A binder for this site on Vsr, a DNA mismatch endonuclease from Prevotellaceae, faced a mixed chemical problem. The surface combined a strand bearing greasy side chains with helices studded with histidines and glutamates. Covering the hydrophobic parts meant also finding partners for the polar groups around them.

The target sequence: MSDRLTIEQRHNNMAAIRGRDTKPEILVRKFLWSRGFRYRLNHPRLPGKPDIVLRKYRTCILVNGCFWHGHEGCKYYVVPKSNTGFWMEKIRRNRERDHEVLHRLAEMGWHTIVIWECELKPAVRENTLESLAFTLNHIFLEDHHIRRYELPEEKPAMVAEPDPRHRD

The starting minibinder: QAEERLEEAKRAAQAELRRLGLSGLQVRYLYDKALHALRLAPPEEEEAIIRRFREAFDRMVREFRARQ

Computed backbone of the complex, before any changes:
């Protein structure tokens, strides 16, 4: 009795998550919440208005539409045949803006994770979301130097500065 | 040119992730950080930045394998 109701509840939940009306960022948020990650949706002072902000991980997640952001090599990035020059320039400008947003967030001390909408299609969605969880955990471990007792590696949590001789 | 060498390192890392059955998301994360650092770096630091990208990727792969 209870197993049948649980199965139906699970089926309905998965159907709602997989519905074509569900925005890709909502899929990401639901996954993160179910795995114990906590986040904020709106941080108006951040460049680019990232879709998801995880303060514990000092990480911003951006979910990019493949057409609008010009996802090279993606089957969902097809430039219209009419007004091709207009669309190519608009997408080029969007890509430039995207790169600048990433740089500005990095200057403010945020990690950034970009997810393409095509990576959230059903066939690859689970792999993408598991990779996201793995990357967030990696970020936390690196930022907090969890592996420092693994001597002799006394490296900073993030990309290390060049050694003094190289820098000078 | 340093961006071209970083792009080559990115492609090699992506190929390794595909062999492991992982998403390219991890390489994209590391690449974006390295690209930001290159934008700010003087020329003498460029090779060190690319080296640290490779080292960070290798650490991430070891972390993944240790969890298997």
């Amino acid at each position: 009795m209870s197993d049948r109701l649980t199965i139906e509840q699970r089926h309905n939940n998965m159907a709602a998550i997989r519905g074509r009306d569900t925005k890709p960022e909502i899929l990401v948020r639901k996954f993160l919440w179910s795995r114990g990650f906590r986040y904020r949706l709106n941080h108006p002072r951040l460049p680019g208005k990232p879709d998801i902000v995880l303060r514990k991980y000092r990480t911003c997640i951006l979910v990019n539409g493949c057409f609008w952001h010009g996802h090279e090599g993606c089957k969902y990035y097809v430039v219209p045949k009419s007004n091709t020059g207009f669309w190519m320039e608009k997408i080029r400008r969007n890509r430039e803006r995207d790169h600048e947003v990433l740089h500005r967030l990095a200057e403010m001390g945020w990690h950034t994770i970009v997810i393409w909408e095509c990576e959230l299609k059903p066939a690859v969605r689970e792999n993408t979301l598991e990779s996201l969880a793995f990357t967030l955990n990696h970020i936390f471990l690196e930022d907090h130097h969890i592996r420092r007792y693994e001597l002799p590696e006394e490296k900073p949590a993030m990309v290390a500065e060049p050694d003094p001789r190289h820098r000078d | 040119q340093a961006e071209e060498r970083l792009e080559e390192a990115k492609r090699a890392a992506q190929a390794e992730l595909r062999r492991l059955g992982l998403s390219g998301l991890q390489v994209r994360y590391l690449y974006d950080k390295a690209l930001h650092a290159l934008r700010l770096a003087p020329p003498e630091e460029e090779e060190a930045i690319i080296r640290r990208f490779r080292e960070a990727f290798d650490r991430m792969v070891r972390e993944f394998r240790a969890r298997q």

All structures and binding effects here were inferred by computation rather than observed. The binder had 68 residues, and every residue numbered 100 or higher below belongs to the target.

At the start, the binder's second helix set Leu25 among Ile113, Ile115, Leu132 and Thr135. Arg28 reached Val114 and Glu119, Tyr29 hydrogen-bonded to His111, and His36 and Arg39 met His103. The third helix gathered Met60, Glu63, Phe64 and Arg67 around Phe134, while Arg59 paired with Glu142. This was the first running best, and each design was built on the running best of its time.

The Tyr29→Trp/Lys33→Trp/Arg52→Phe design seemed, in the model, to bind less strongly than the running best. The binder took up a different pose. Trp29 lost tyrosine's hydrogen bond to His111 and moved among Ile113, Ile115 and Leu132, while Trp33 lay against His111 and the previously idle position 52 reached Ile139. The added aromatic contacts apparently did not make up for the original arrangement.

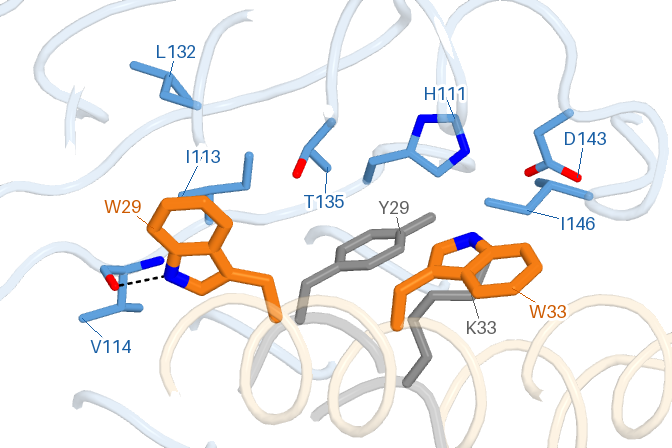
Tyr29→Trp/Lys33→Trp near His111, Ile113 and Leu132, with old side chains gray, new ones orange and target residues blue. In every panel, a dashed line is a polar contact in that particular model; only those that persist from model to model count as bonds in the text.

Tyr29→Glu/Leu35→Asp versus the running best: predicted to be much weaker. No reliable pose emerged, so there were no new contacts to read. Tyr29 had rested against His111, Thr135 and Ile139, a partly greasy setting that may suit a carboxylate poorly. Leu35 had made no lasting contact, but aspartate could have destabilized its helix.

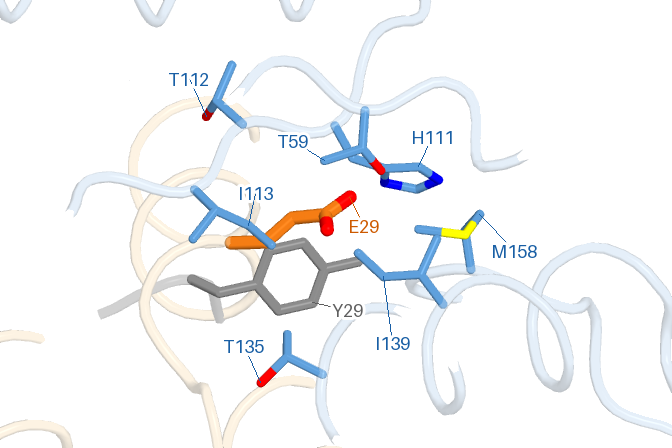
Tyr29→Glu laid onto the earlier pose, with His111, Thr135 and Ile139.

Glu45→Met/Glu63→Ile was predicted to make the binder less potent. Position 45, in the third helix, stayed clear of the target either way. Ile63 still touched Phe134 but gave up glutamate's contact and hydrogen bond with His138, so a branched hydrophobe may have been a poor neighbor for that polar ring.

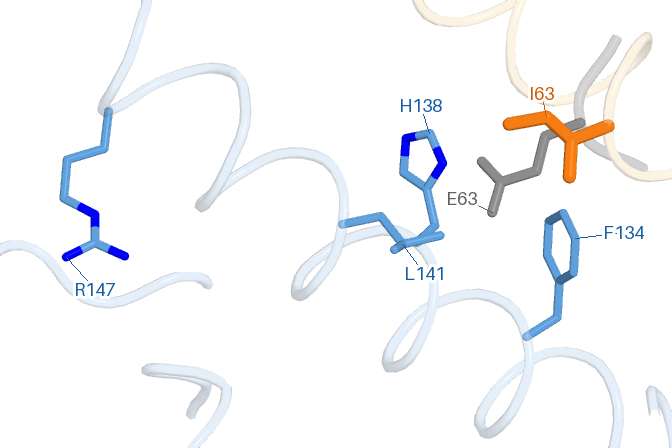
Glu63→Ile beside Phe134 and His138.

Against the running best, Tyr29→His/Lys33→Arg/Met60→Phe lost on predicted affinity. His29 kept a hydrogen bond to His111 and added one to the Thr112 backbone, but no longer reached Thr135 or Ile139. Arg33 only grazed Trp110, and Phe60 took over methionine's contacts with Phe134 and His138. The pose shifted and Leu25 left Thr135, suggesting that hydrophobic cover had been traded away.

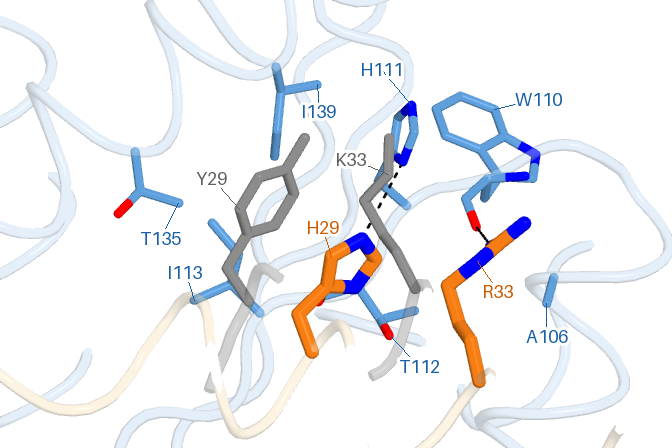
Tyr29→His/Lys33→Arg near Trp110, His111, Thr112 and Ile139.

Next came Lys33→Glu/Glu44→Asp/Phe64→Lys, which impaired modelled binding. Glu33 turned a glancing contact with His111 into a hydrogen bond, and position 44 remained uninvolved. Lys64 still lay against Phe134, though it replaced an aromatic partner with a flexible, charged one. The pose shifted, and Glu63 no longer nestled against His138.

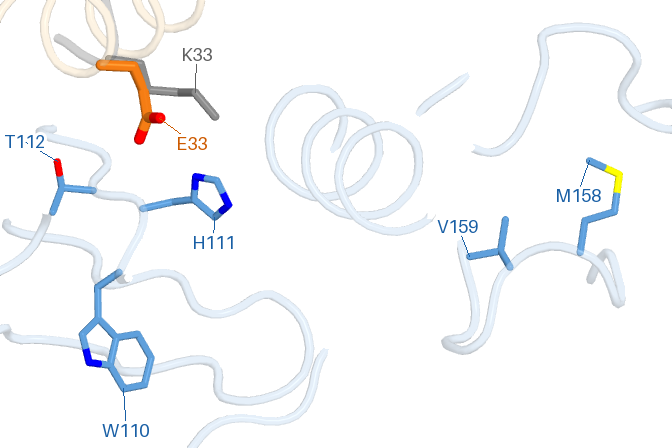
Lys33→Glu near Trp110, His111 and Thr112.

The Glu45→Arg/Ala48→Ile/Arg52→Lys design appeared to bind about as strongly as the running best in the prediction. None of these third-helix positions engaged the target consistently, before or after, which probably explains the tolerance. Elsewhere, Glu63 drew near the like-charged Glu142 without an evident net cost.

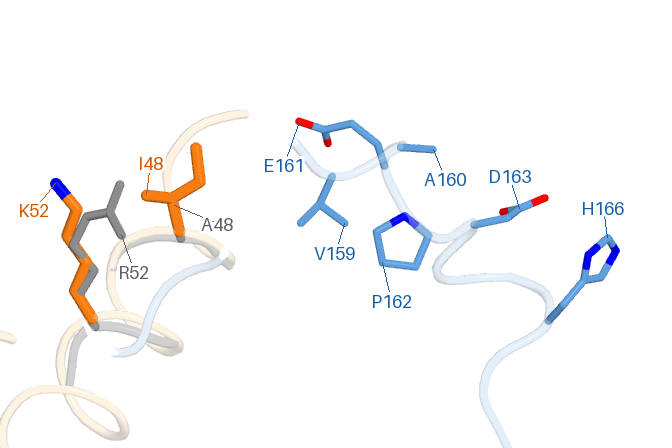
Arg52→Lys/Ala48→Ile, shown with target residues Val159 through Asp163.

Arg59→Thr/Glu63→Leu versus the running best: weaker, by computation. Thr59 could not continue the salt bridge with Glu142 and merely brushed Arg148. Leu63 touched Phe134 and Arg148 but let go of His138, and Gln26 lost Phe134. Two polar links went together, so their costs could not be separated.

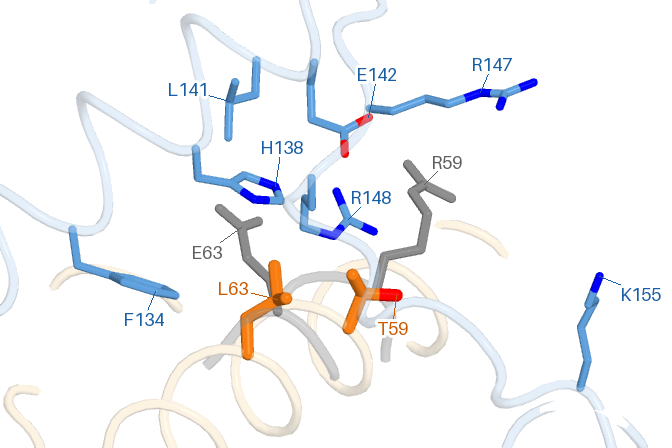
Glu63→Leu/Arg59→Thr with Phe134, His138, Glu142 and Arg148.

Ser23→Gly/Met60→Asn was expected to leave the binder far less potent. In the loop before the second helix, Gly23 lost the backbone hydrogen bond to Ser131. Asn60 hydrogen-bonded to His138 but gave up methionine's snug fit against that ring and Phe134. The pose shifted, loosening His36 from His103. A more flexible loop, a smaller hydrophobic patch, or both could have been responsible.

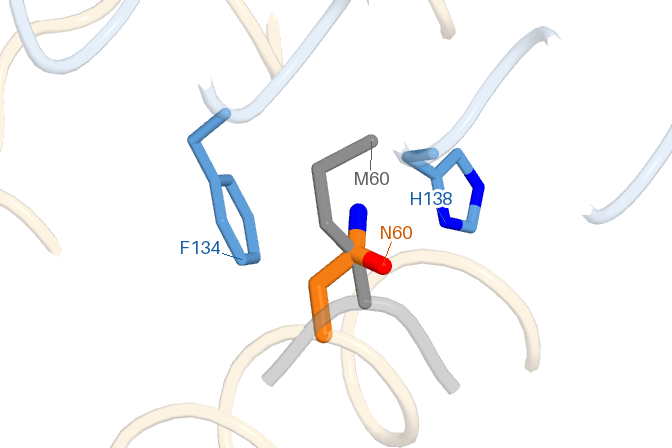
Met60→Asn beside Phe134 and His138.

Against the running best, Tyr29→Trp/Arg39→Tyr/Met60→Phe lost heavily on predicted affinity. Trp29 kept the His111 hydrogen bond this time, but exchanged Thr135 for His138. Phe60 preserved methionine's partners, and Gln26 swapped Phe134 for a hydrogen bond to Thr135. Tyr39 stayed against His103 but could not form arginine's salt bridge with Glu100, a plausible part of the loss.

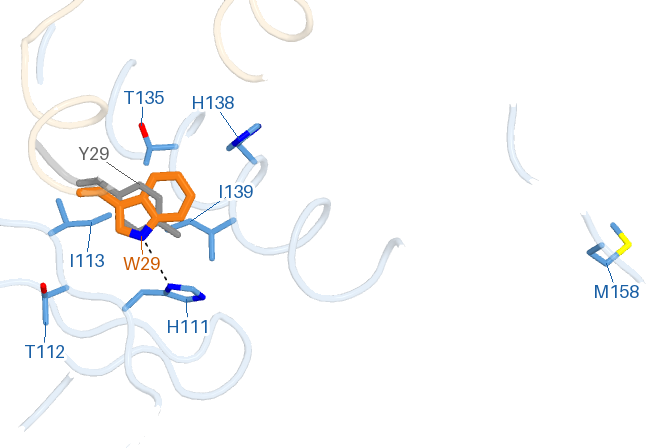
Tyr29→Trp among His111, Thr135, His138 and Ile139.

Next came Leu25→Ile/Gln26→Gly/Glu63→Ala, which improved modelled binding. Ile25 retained Ile115, Leu132 and Thr135, exchanging Ile113 and Ser131 for Thr128. Gly26 gave up Phe134, Ala63 only skimmed Phe134 and His138, and Tyr29 lost Thr135. These thinner contacts did not explain the gain, although smaller side chains may have eased crowding. Evidently a hydrogen bond from position 63 was dispensable. All three edits were carried forward as the new running best.

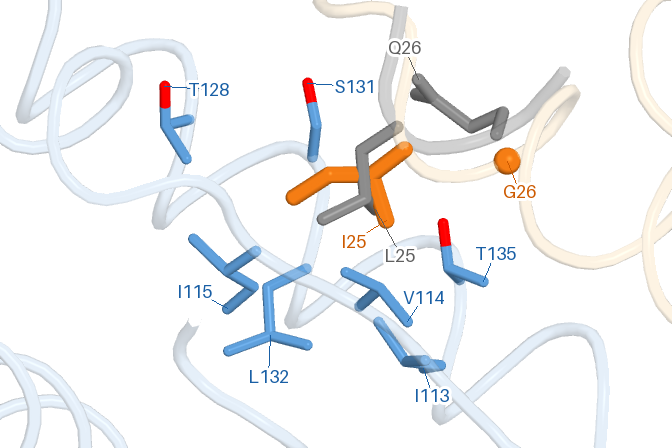
Leu25→Ile/Gln26→Gly with Ile115, Thr128, Leu132 and Thr135.

The Lys33→Asp/Arg62→Tyr design seemed, in the model, to bind far less strongly than the running best. Asp33 lost lysine's faint touch on His111, and position 62 in the third helix had no persistent partner in either form. So small a change in contacts left the large drop unexplained.

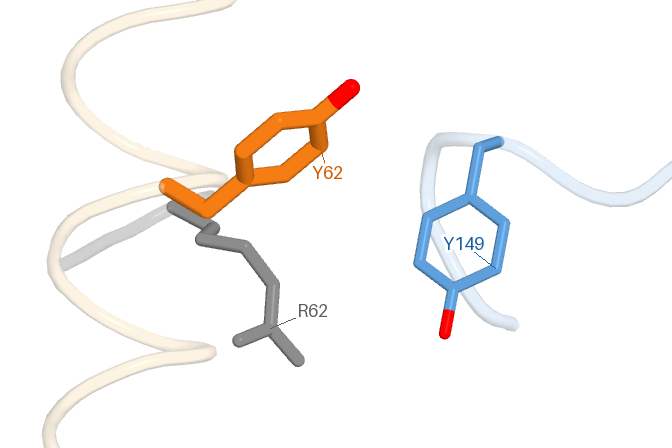
Arg62→Tyr, shown with Tyr149.

Ser23→Tyr/Lys33→Glu versus the running best: predicted to be weaker. The binder adopted a different pose, in which Tyr23 made a backbone hydrogen bond to Asn127 instead of serine's bonds to Ser131. Glu33 hydrogen-bonded to His111 and touched Ile139. As before, gaining that bond came with a displaced binder and no overall benefit.

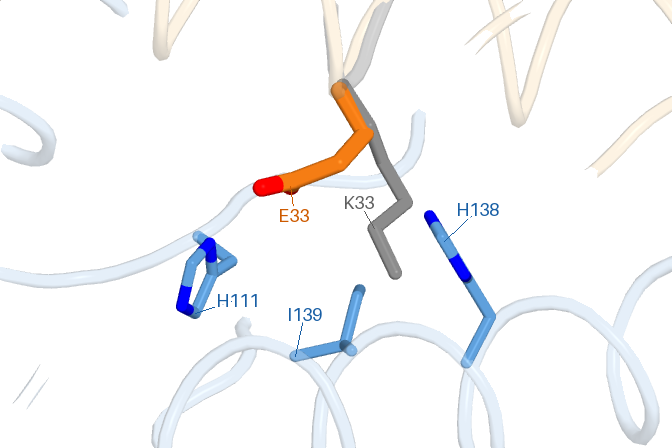
Lys33→Glu with His111, His138 and Ile139, the old binder laid onto the new pose.

Leu22→Met/Arg59→Glu was predicted to make the binder much less potent. Loop position 22 stayed marginal, but Glu59 lost the salt bridge and put a negative charge where Glu142 had met a positive one, probably an unfavorable swap. Ser23 also lost its backbone bond to Ser131, and Ile25 withdrew from Leu132 and Thr135.

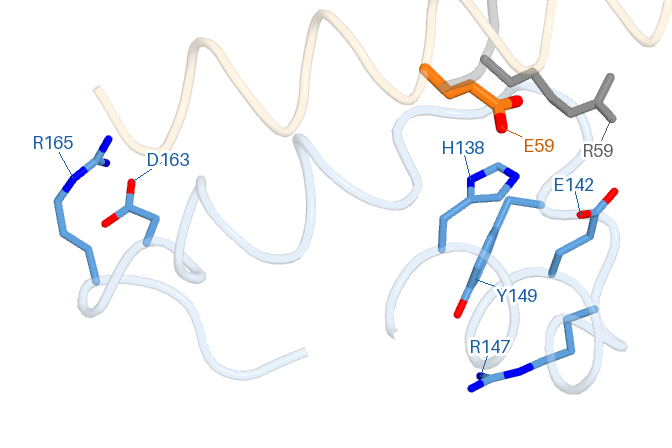
Arg59→Glu near His138, Glu142 and Arg147.

Against the running best, Met60→Phe/Ala63→Asp won on predicted affinity. Phe60 kept Phe134 and His138 and also reached Thr135. Asp63 sat against Phe134 and restored a hydrogen bond to His138, while His36 gained Glu107. A broad ring beside a short polar group plausibly suited this half-aromatic, half-polar patch. Phe60 had also appeared in two weaker designs, so the credit belonged to the pair, and both edits entered the running best.

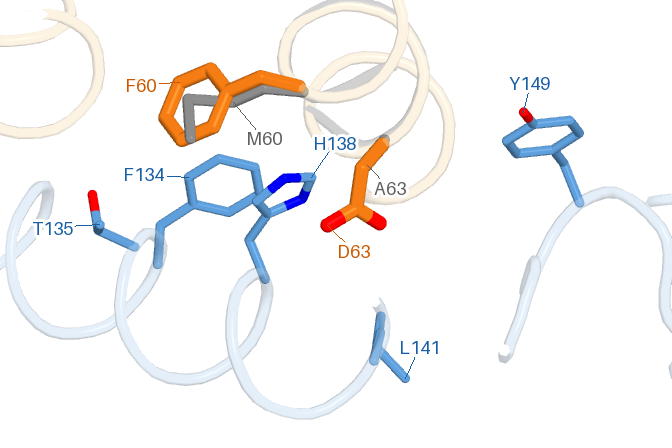
Met60→Phe/Ala63→Asp against Phe134, Thr135 and His138.

Next came Lys33→Tyr/Asp63→Phe/Ala66→Met, which sharply impaired modelled binding. Tyr33 settled against His111, but Phe63 dropped the His138 hydrogen bond, and Met66 lost alanine's contact with Tyr149. The pose shifted, separating Ser23 from Ser131 and His36 from His103. The added bulk may have pushed the binder off these anchors.

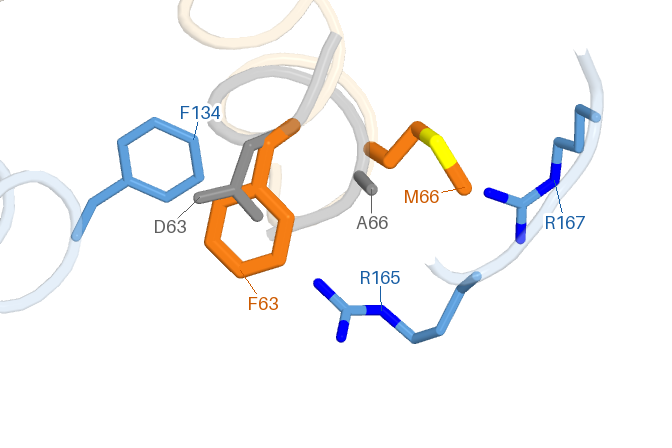
Asp63→Phe/Ala66→Met with Phe134, the old binder laid onto the new pose.

The Lys33→Leu/His36→Asn/Phe60→Ile design appeared to bind far less strongly in the prediction. Leu33 found no regular partner. Asn36 kept only Ala106, losing Glu107 and the hydrogen bond to His103, while Ile60 kept only His138. Ile25, Arg28 and Asp63 lost contacts too, suggesting that removing both rings loosened the whole interface.

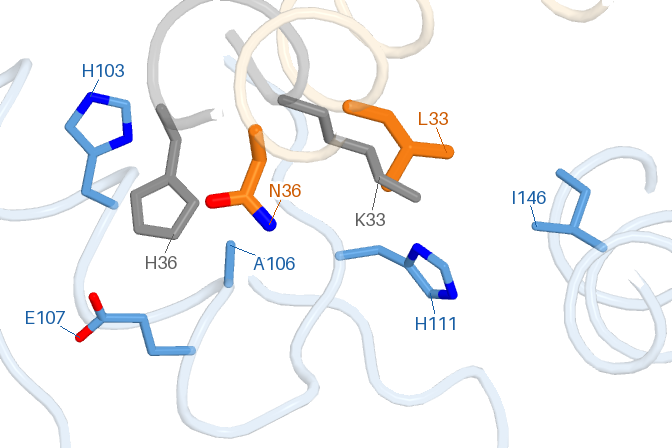
His36→Asn/Lys33→Leu near His103, Ala106, Glu107 and His111.

Ile25→Ser/Arg28→Asn versus the running best: weaker, by computation. Ser25 hydrogen-bonded to Thr135 but abandoned the hydrophobic cluster around Ile115 and Leu132. Asn28 preserved the bond to the Val114 backbone but not the Glu119 salt bridge, and Tyr29 lost its bond to His111. New polar links, including one from Asp32 to Thr112, apparently could not compensate.

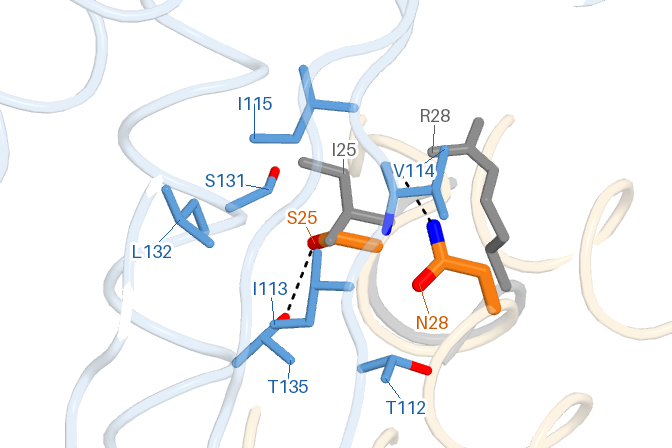
Ile25→Ser/Arg28→Asn with Val114, Ile115, Leu132 and Thr135.

The best design overall carried Leu25→Ile/Gln26→Gly/Met60→Phe/Glu63→Asp. It was predicted to bind far better than the start, with a confidently modelled interface.

Its sequence: QAEERLEEAKRAAQAELRRLGLSGIGVRYLYDKALHALRLAPPEEEEAIIRRFREAFDRFVRDFRARQ

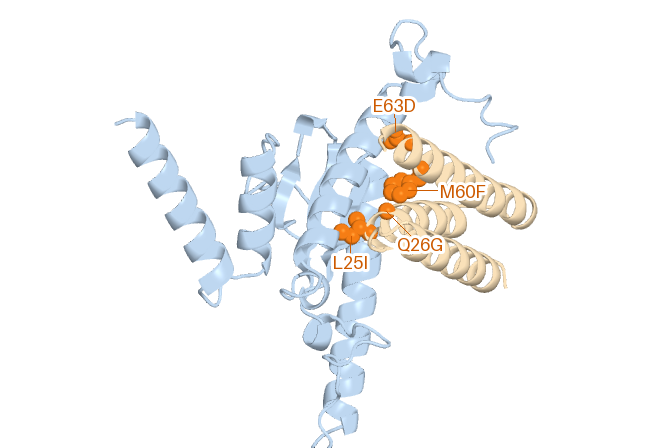
The final complex, with the target pale blue, the binder pale orange and side chains that differ from the start as orange spheres.

Because edits always came in groups, the lessons for single positions remained inferences. On the binder's second helix, the predictions favored an aliphatic side chain at 25 for Ile115 and Leu132, accompanied by glycine at 26. They favored tyrosine at 29, which offered both a hydrogen bond to His111 and a ring for Ile139, and histidine at 36 for His103. Ser23 held the neighboring loop against Ser131, and arginines at 28, 39 and 59 answered Glu119, Glu100 and Glu142.

On the third helix, the predictions favored hydrophobic cover for Phe134 from positions 60 and 64, best with Phe60 beside a short, polar Asp63 facing His138. Alanine at 63 also featured in a predicted gain, whereas isoleucine, leucine and phenylalanine there appeared only in weaker designs. Positions 45, 48 and 52 tolerated one joint change, but no design that replaced Lys33 did well, despite its slight contact. The predictions argued against removing the salt-bridging arginines, crowding position 63 with a large hydrophobe, or trading the hydrophobic contacts at 25 and 60 for a lone hydrogen bond.